Mutational analysis of a minibinder against a DUF6471 domain protein

An arginine on a helix of the target stands out at the binding site, offering both a positive charge for acidic partners and a long aliphatic stem for nonpolar ones. The target is a DUF6471 domain-containing protein from Sphingomonadales, possibly represented here by a single domain, and the binder is a 64-residue minibinder. All structures and changes in binding are computed predictions, and none has been checked by experiment.

Target sequence: MADESGITDADWESVAKNLLRGQLMTKGLSYAKLAEAMAGIGVEETEVSIKNKVGRGRFTFMFFLQAMTAIGTSRILLPTLAELEQGHGVGRGGAQTFAKKVSLSDTD

Starting binder sequence: SRERARELVRRLKDEYLDWLINAKFSPEEKVRRFEEGLEAFGRFAEEPDLAGALRYIAREKAAQ

Predicted structure:
Amino acid sequence: MADESGITDADWESVAKNLLRGQLMTKGLSYAKLAEAMAGIGVEETEVSIKNKVGRGRFTFMFFLQAMTAIGTSRILLPTLAELEQGHGVGRGGAQTFAKKVSLSDTD
Amino acid sequence: SRERARELVRRLKDEYLDWLINAKFSPEEKVRRFEEGLEAFGRFAEEPDLAGALRYIAREKAAQ
């Protein structure tokens, strides 16, 4: 019986960090530019601290909101349960669909 | 071991994506490379193919 059918904590962490990474890539921003943007709204974060938080994928929701607000992202398309179960955002099939969905997050 | 090789591939994926964030590509190129990278590292992790992952990163860094 397969024991790989569930969505793991590591899977959730991957989705979280790749949602943020995808927005930075879509807007052409570096981690240094994100730090600069966050300072612009009064949130003090160093480039190193940001990279560490993103790399772990367990940053707070408050941090995520601050980062998205700083770069002007007001809409995020989250993966559905079905997409997560197919491995979207975690490096199994459907990666292209996930990346495309993330790149469209800030459009109407 | 195969499990350790898979873990190393996943770590290389994160290293690559963090590098891509800071790379000197246009936003359009970054999004394309993000899509392609996620798919490629998905395959590297399934095998696993550690050598393939290392070569992929080297090629991408040389293209910058």

The arginine is target Arg21. In the starting model, it forms salt bridges with Asp14 and Asp18 of binder helix 1 and lies against binder Leu17 and Ile21. One turn away, target Met25 is surrounded by Leu20 and Ile21 from helix 1 and by Lys30 and Phe34 from helix 2. Binder Asp18 and Asn22 hydrogen-bond to target Tyr31, while helix 2 extends past target Ala95 and Ala99.

Each trial applies one or more binder mutations to the template, meaning the best design so far, and is judged against it. The starting design is the first template.

Trial 1. I21M/K30I is predicted to weaken binding greatly. In the template, Ile21 of helix 1 sits among target Arg21, Leu24, Met25, Ser30 and Tyr31, and Lys30 of helix 2 rests against target Met25. The variant cannot be placed reliably on the target, so its contacts are unknown. A longer methionine may fit the enclosed site poorly, or a branched isoleucine may be a poor substitute for the flexible lysine. Both mutations are discarded.

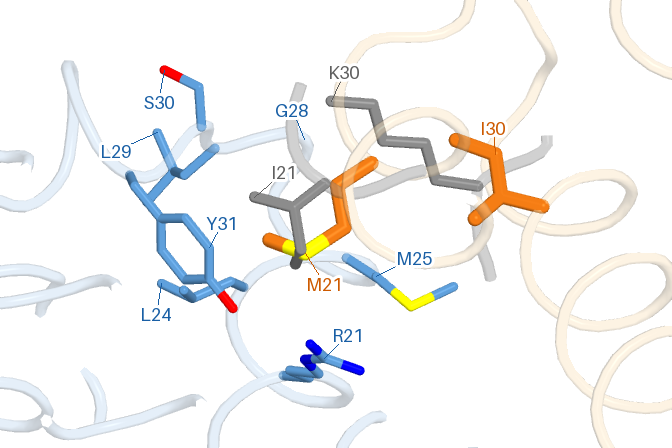
I21M/K30I near target Arg21, Leu24, Met25 and Tyr31, with old side chains in gray, new ones in orange and target residues in blue. Dashes in these pictures mark polar contacts in a single prediction; the text follows the consensus of the predictions, so the two can differ.

Trial 2. G42S leaves predicted binding essentially unchanged. Gly42 in binder helix 2 only grazes target Gly91, whereas serine forms a hydrogen bond to the backbone of that loop residue. A bond at the edge of the site may do little more than replace one with water. The template retains glycine.

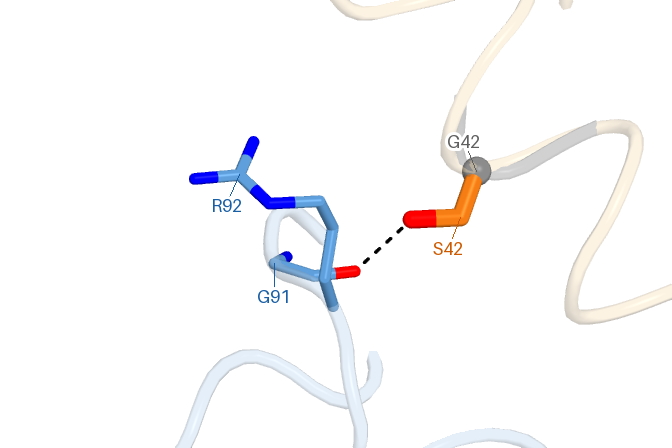
G42S beside target Gly91 and Arg92.

Trial 3. F34L is computed to be neutral. Phe34 in helix 2 spans target Gly22, Met25 and Ala99, and the smaller leucine keeps only Met25. Binder Glu35 gains contact with target Ala95, but binder Ile21 and Pro27 lose target Leu24 and Gly28, respectively, and Asn22 loses its bond to target Tyr31. A sizeable nonpolar group against Met25 may be sufficient here, even without a ring. Phe34 stays in the template.

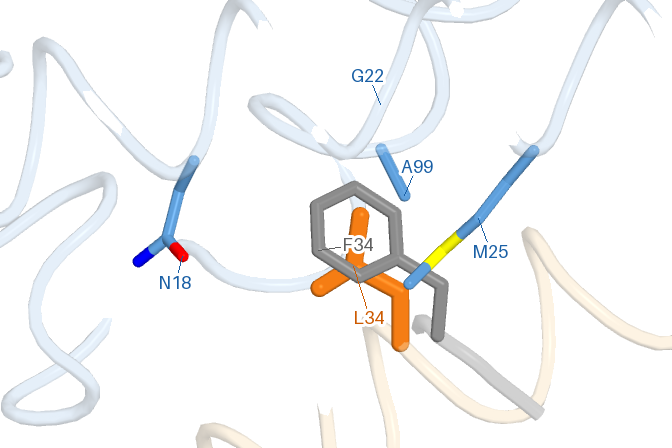
F34L with target Asn18, Gly22, Met25 and Ala99.

Trial 4. K13R is predicted to strengthen binding by a large margin. Lys13 in helix 1 makes only glancing contact with target Val90 and Gly91. Arginine instead hydrogen-bonds to target Ser14, although this brings it near the like charges of target Lys17 and Arg21. Binder Phe34 also reaches target Val102 and Glu35 bonds to target Ser103, while the Ile21 contact with target Leu24 and the Asn22 bond to target Tyr31 disappear. Since the charge is conserved, the gain plausibly comes from the reach and hydrogen-bonding geometry of the guanidinium group. This variant becomes the template.

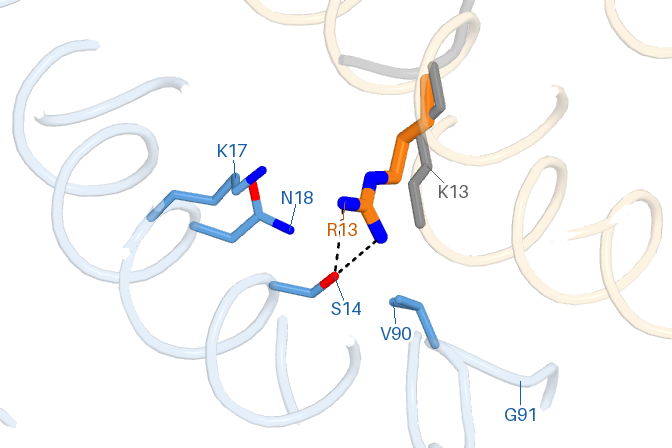
K13R among target Ser14, Lys17, Asn18, Val90 and Gly91.

Trial 5. F41D/E46K is computed to be strongly unfavorable. Both positions are in helix 2, where Phe41 has no persistent target contact and Glu46 brushes target Gly91 and Arg92. No dependable binding arrangement emerges for the variant. Lysine could be repelled by target Arg92, and replacing an aromatic residue with aspartate could destabilize the binder itself, but the two effects cannot be separated. Neither mutation is kept.

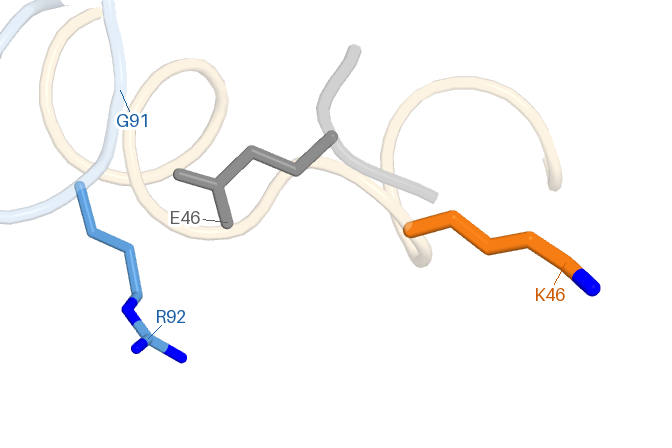
E46K near target Gly91 and Arg92, with the variant laid onto the template's pose.

Trial 6. With R13F, predicted binding weakens sharply. Phenylalanine gives up the arginine's hydrogen bond to target Ser14 and settles against target Val90, on the loop that the original lysine grazed. Relief from the nearby positive charges evidently does not compensate. This single mutation suggests that position 13 is better used to engage the polar target helix than the loop. Arg13 is retained.

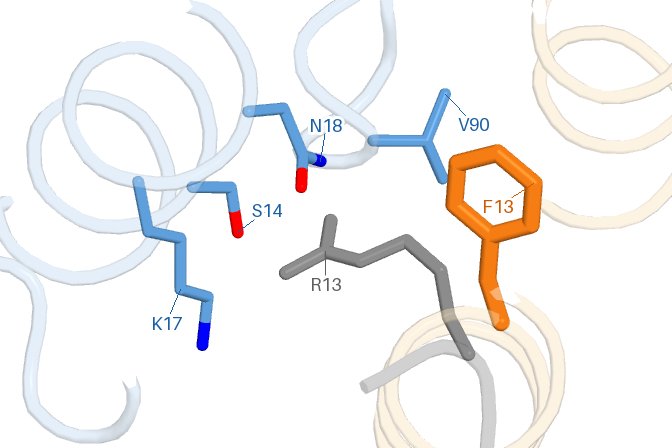
R13F with target Ser14, Lys17, Asn18 and Val90.

Trial 7. F34T/E35D is also predicted to weaken binding substantially. In this template Phe34 covers target Asn18, Gly22, Met25, Ala99 and Val102, of which threonine keeps Met25 and Ala99. Asp35 exchanges the glutamate's bond to target Ser103 for one to the backbone of Ala99 and contacts target Thr97. Binder Val31 and Leu38 lose target Thr26 and Ala99, respectively. Threonine may be too small and polar where leucine was tolerated, and both new residues are relatively poor helix formers, so either could be responsible. The template is unchanged.

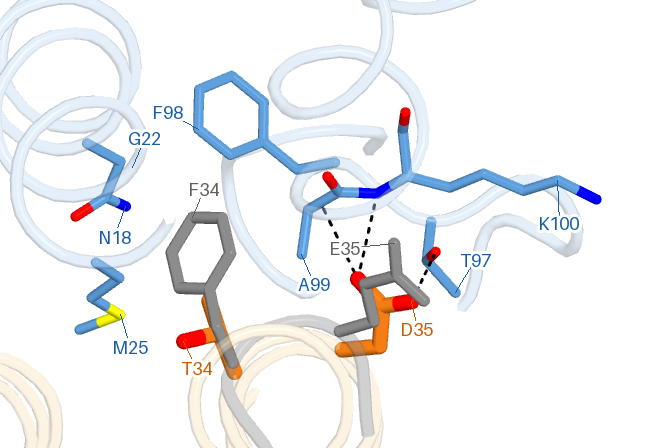
F34T/E35D facing target Gly22, Met25, Thr97 and Ala99.

Trial 8. I21V/A45N is computed to be favorable. Val21 preserves the isoleucine's contacts with target Arg21, Met25, Ser30 and Tyr31 and recovers Leu24. Position 45 in helix 2 has no lasting target contact as either residue. Binder Asn22 regains its bond to the target Tyr31 backbone, and Phe34 and Glu35 reach target Phe98 and Gln96, respectively. Meanwhile Arg13 moves away from target Arg21, Leu17 leaves target Met25 and Glu35 releases target Ser103. The smaller valine may let helix 1 seat more closely, although a contribution from Asn45 is not excluded. Both mutations enter the template.

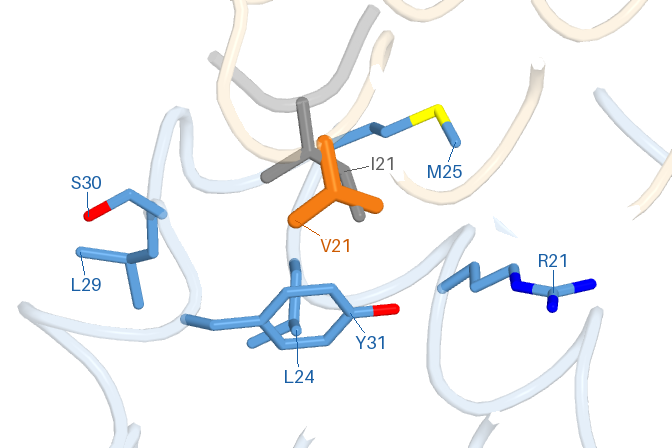
I21V surrounded by target Arg21, Leu24, Met25, Ser30 and Tyr31.

Trial 9. For R13N/L17W, the computed effect is unfavorable. The short asparagine loses the bond to target Ser14 and finds no regular partner. Tryptophan lies against target Arg21, as leucine did, without adding a new partner. Binder Asp14 loses its nonpolar contact with that arginine, and Phe34 loses target Gly22. Insufficient reach at position 13 or crowding at position 17 could account for the decline, and the pair is dropped.

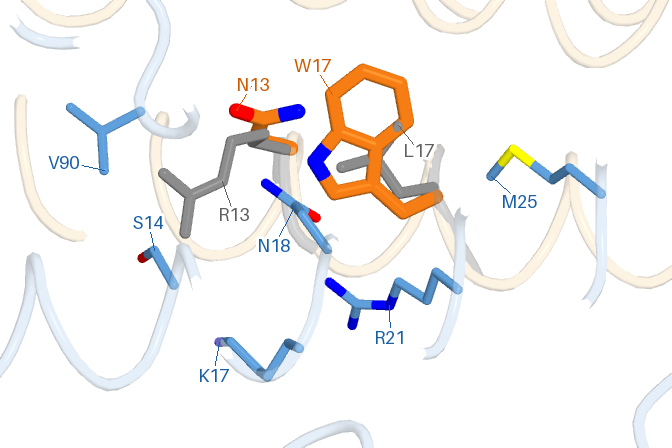
R13N/L17W near target Ser14, Lys17, Arg21 and Met25.

Trial 10. V21M/E35D is predicted to weaken binding severely. The template's Val21 occupies the site between target Arg21, Leu24, Met25, Ser30 and Tyr31, and Glu35 lies along target Ala95, Gln96 and Ala99. The variant's position on the target is too uncertain to assign contacts. Met21 and Asp35 have each appeared in an earlier unfavorable pair, which casts suspicion on both but isolates neither. The template stands.

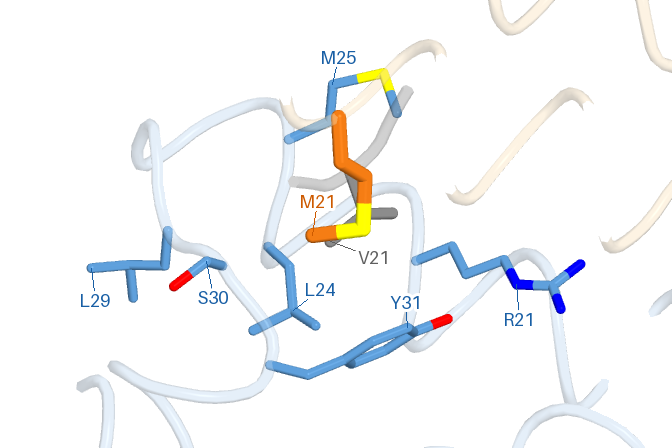
V21M with target Arg21, Leu24, Met25, Ser30 and Tyr31.

Trial 11. D14E/L38M is computed to be highly unfavorable. Glu14 in helix 1 maintains the salt bridges to target Lys17 and Arg21 but lacks the aspartate's close packing against Arg21. In helix 2, Leu38 rests against target Phe98, whereas methionine only skims target Asn18, Gly89 and Gly91. Binder Phe34 loses Phe98 as well, and Arg13 moves away from target Lys17. Reduced burial of Phe98 is a plausible cause, though the longer acid may contribute. These chemically conservative mutations are not adopted.

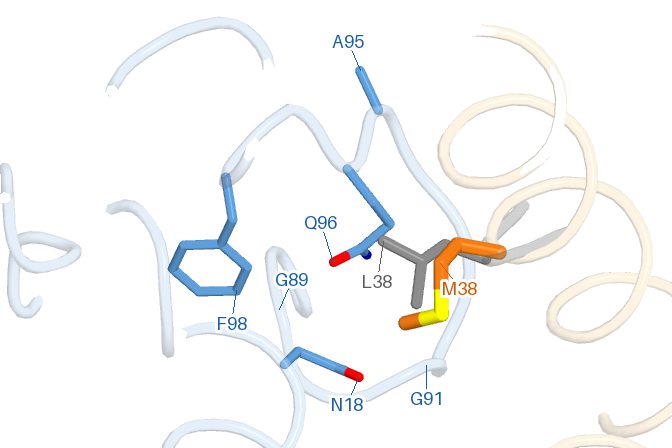
L38M near target Asn18, Gly89, Gly91 and Phe98.

Trial 12. N22D produces no appreciable change in predicted binding. Like asparagine, aspartate at this helix 1 position hydrogen-bonds to the backbone of target Tyr31. Its charge adds a salt bridge with target Lys51 but also lies close to target Glu47, so attraction and repulsion may roughly cancel. The template keeps Asn22.

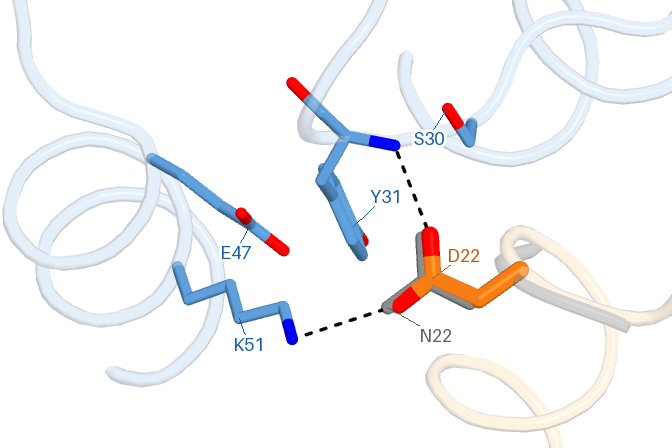
N22D beside target Tyr31, Glu47 and Lys51.

Trial 13. G42S, applied to the current template, is again computed to be neutral. Glycine lightly touches target Val90, Gly91 and Arg92. Serine bonds to the Gly91 backbone and fits more closely against Gly91 and Arg92. The agreement with trial 2 suggests that a small additional contact with this loop is worth little, and the mutation is not carried forward.

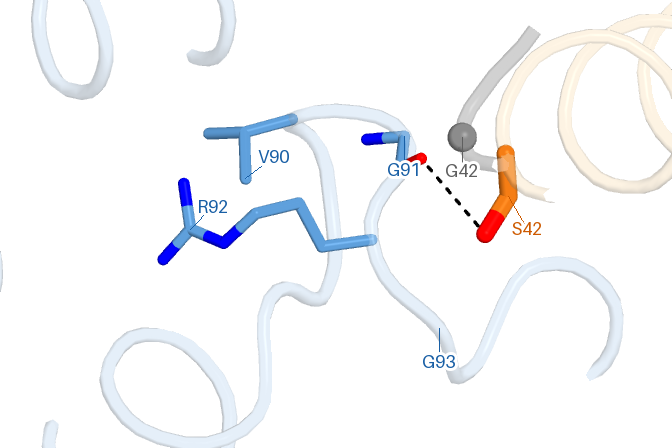
G42S along the target loop from Val90 to Gly93.

Trial 14. Predicted binding is about the same with R10E. Binder Arg10 in helix 1 has only marginal contact with target Ala10, and glutamate has no consistent partner. Tolerance of a charge reversal fits a peripheral, largely solvent-exposed position. Arg10 remains.

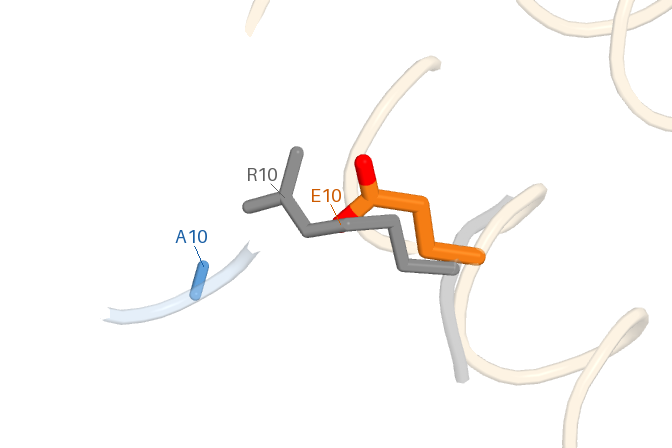
R10E near target Ala10.

Trial 15. R13Q/P27A is predicted neither to strengthen nor to weaken binding. Glutamine loses the bond to target Ser14, removes the like charge near target Lys17 and lightly contacts target Asn18. In helix 2, Ala27 trades the proline's packing against target Gly28 for faint contacts from Met25 to Gly28. Unless alanine masks a loss, the Ser14 bond is therefore dispensable, perhaps because a long, neutral polar residue still reaches the same helix while avoiding repulsion. The template is not replaced.

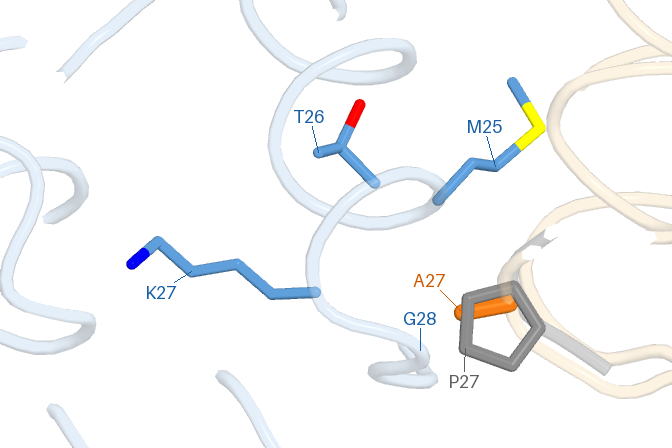
P27A opposite target Met25, Thr26, Lys27 and Gly28.

Trial 16. D14M/N22I is computed to be very unfavorable. Methionine cannot form the salt bridges of Asp14 with target Lys17 and Arg21, and the isoleucine side chain cannot reproduce the bond from Asn22 to the target Tyr31 backbone. The variant yields no trustworthy model of the complex. Loss of polar anchors at both ends of the helix 1 contact is a likely explanation, though their shares are unknown. Both mutations are rejected.

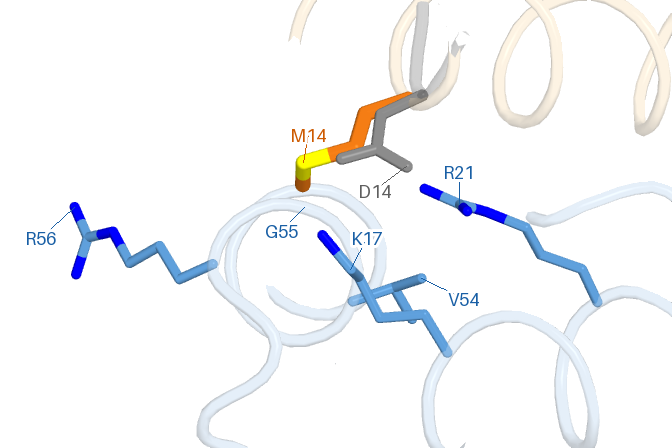
D14M near target Lys17 and Arg21, with the variant superimposed on the template's pose.

Trial 17. N22D/E35A is predicted to strengthen binding. Asp22 behaves as in trial 12, bonding to the target Tyr31 backbone and pairing with target Lys51 near Glu47. Ala35 keeps contact with target Gln96 but gives up Ala95 and Ala99. Because N22D alone is neutral on this template, the gain points to E35A, by itself or in combination. The contacts do not explain it, although alanine favors a helix and removes a charge from a fairly nonpolar surface. This variant becomes the template.

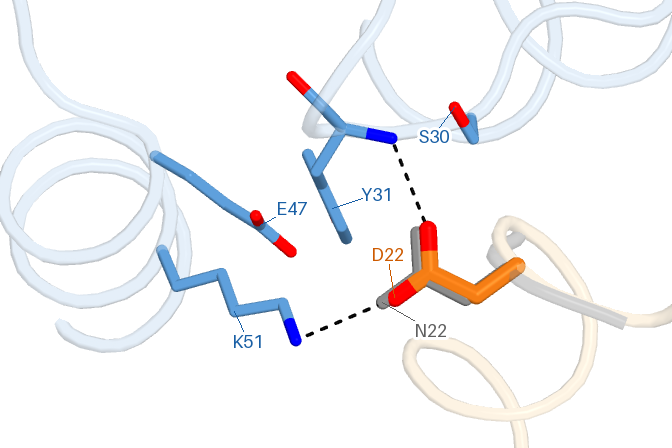
N22D with target Ser30, Tyr31, Glu47 and Lys51.

The best design overall is that of trial 17, which carries K13R/I21V/N22D/E35A/A45N. It is predicted to bind much more strongly than the starting design, and its interface is modelled with confidence.

Final binder sequence: SRERARELVRRLRDEYLDWLVDAKFSPEEKVRRFAEGLEAFGRFNEEPDLAGALRYIAREKAAQ

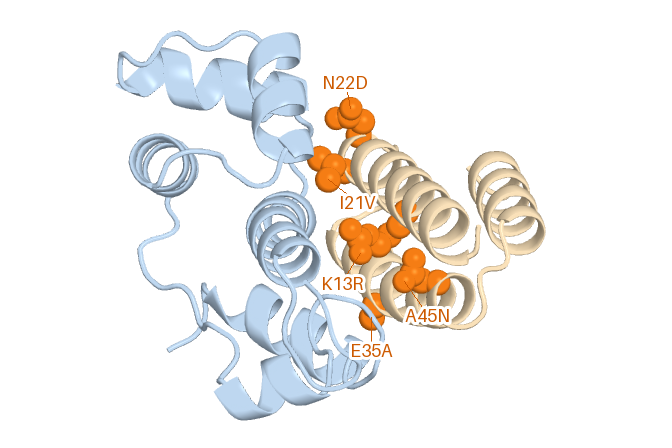
The final complex, with the target in pale blue, the binder in pale orange and the side chains that differ from the start as orange spheres.

For this target, the predictions favor a nonpolar center flanked by polar anchors. Binder Leu20, Val21, Lys30 and Phe34 surround target Met25, and Phe34 and Leu38 cover target Phe98. Position 21 suits a compact branched residue, and position 34 a substantial hydrophobic one, either phenylalanine or leucine. Aspartates at 14 and 18 meet target Arg21, with Asp14 also engaging Lys17, while asparagine or aspartate at 22 bonds to the backbone of target Tyr31. Position 13 favors arginine over lysine and appears to accept glutamine, and alanine suits position 35 alongside Asp22.

The predictions argue most directly against phenylalanine at 13. Evidence from paired mutations also advises caution with methionine at 21 or 38, threonine at 34, aspartate at 35, glutamate at 14 and nonpolar replacements at 14 and 22, as well as with R13N/L17W and F41D/E46K. The mutations tried at peripheral positions 10 and 42 offer no computed benefit.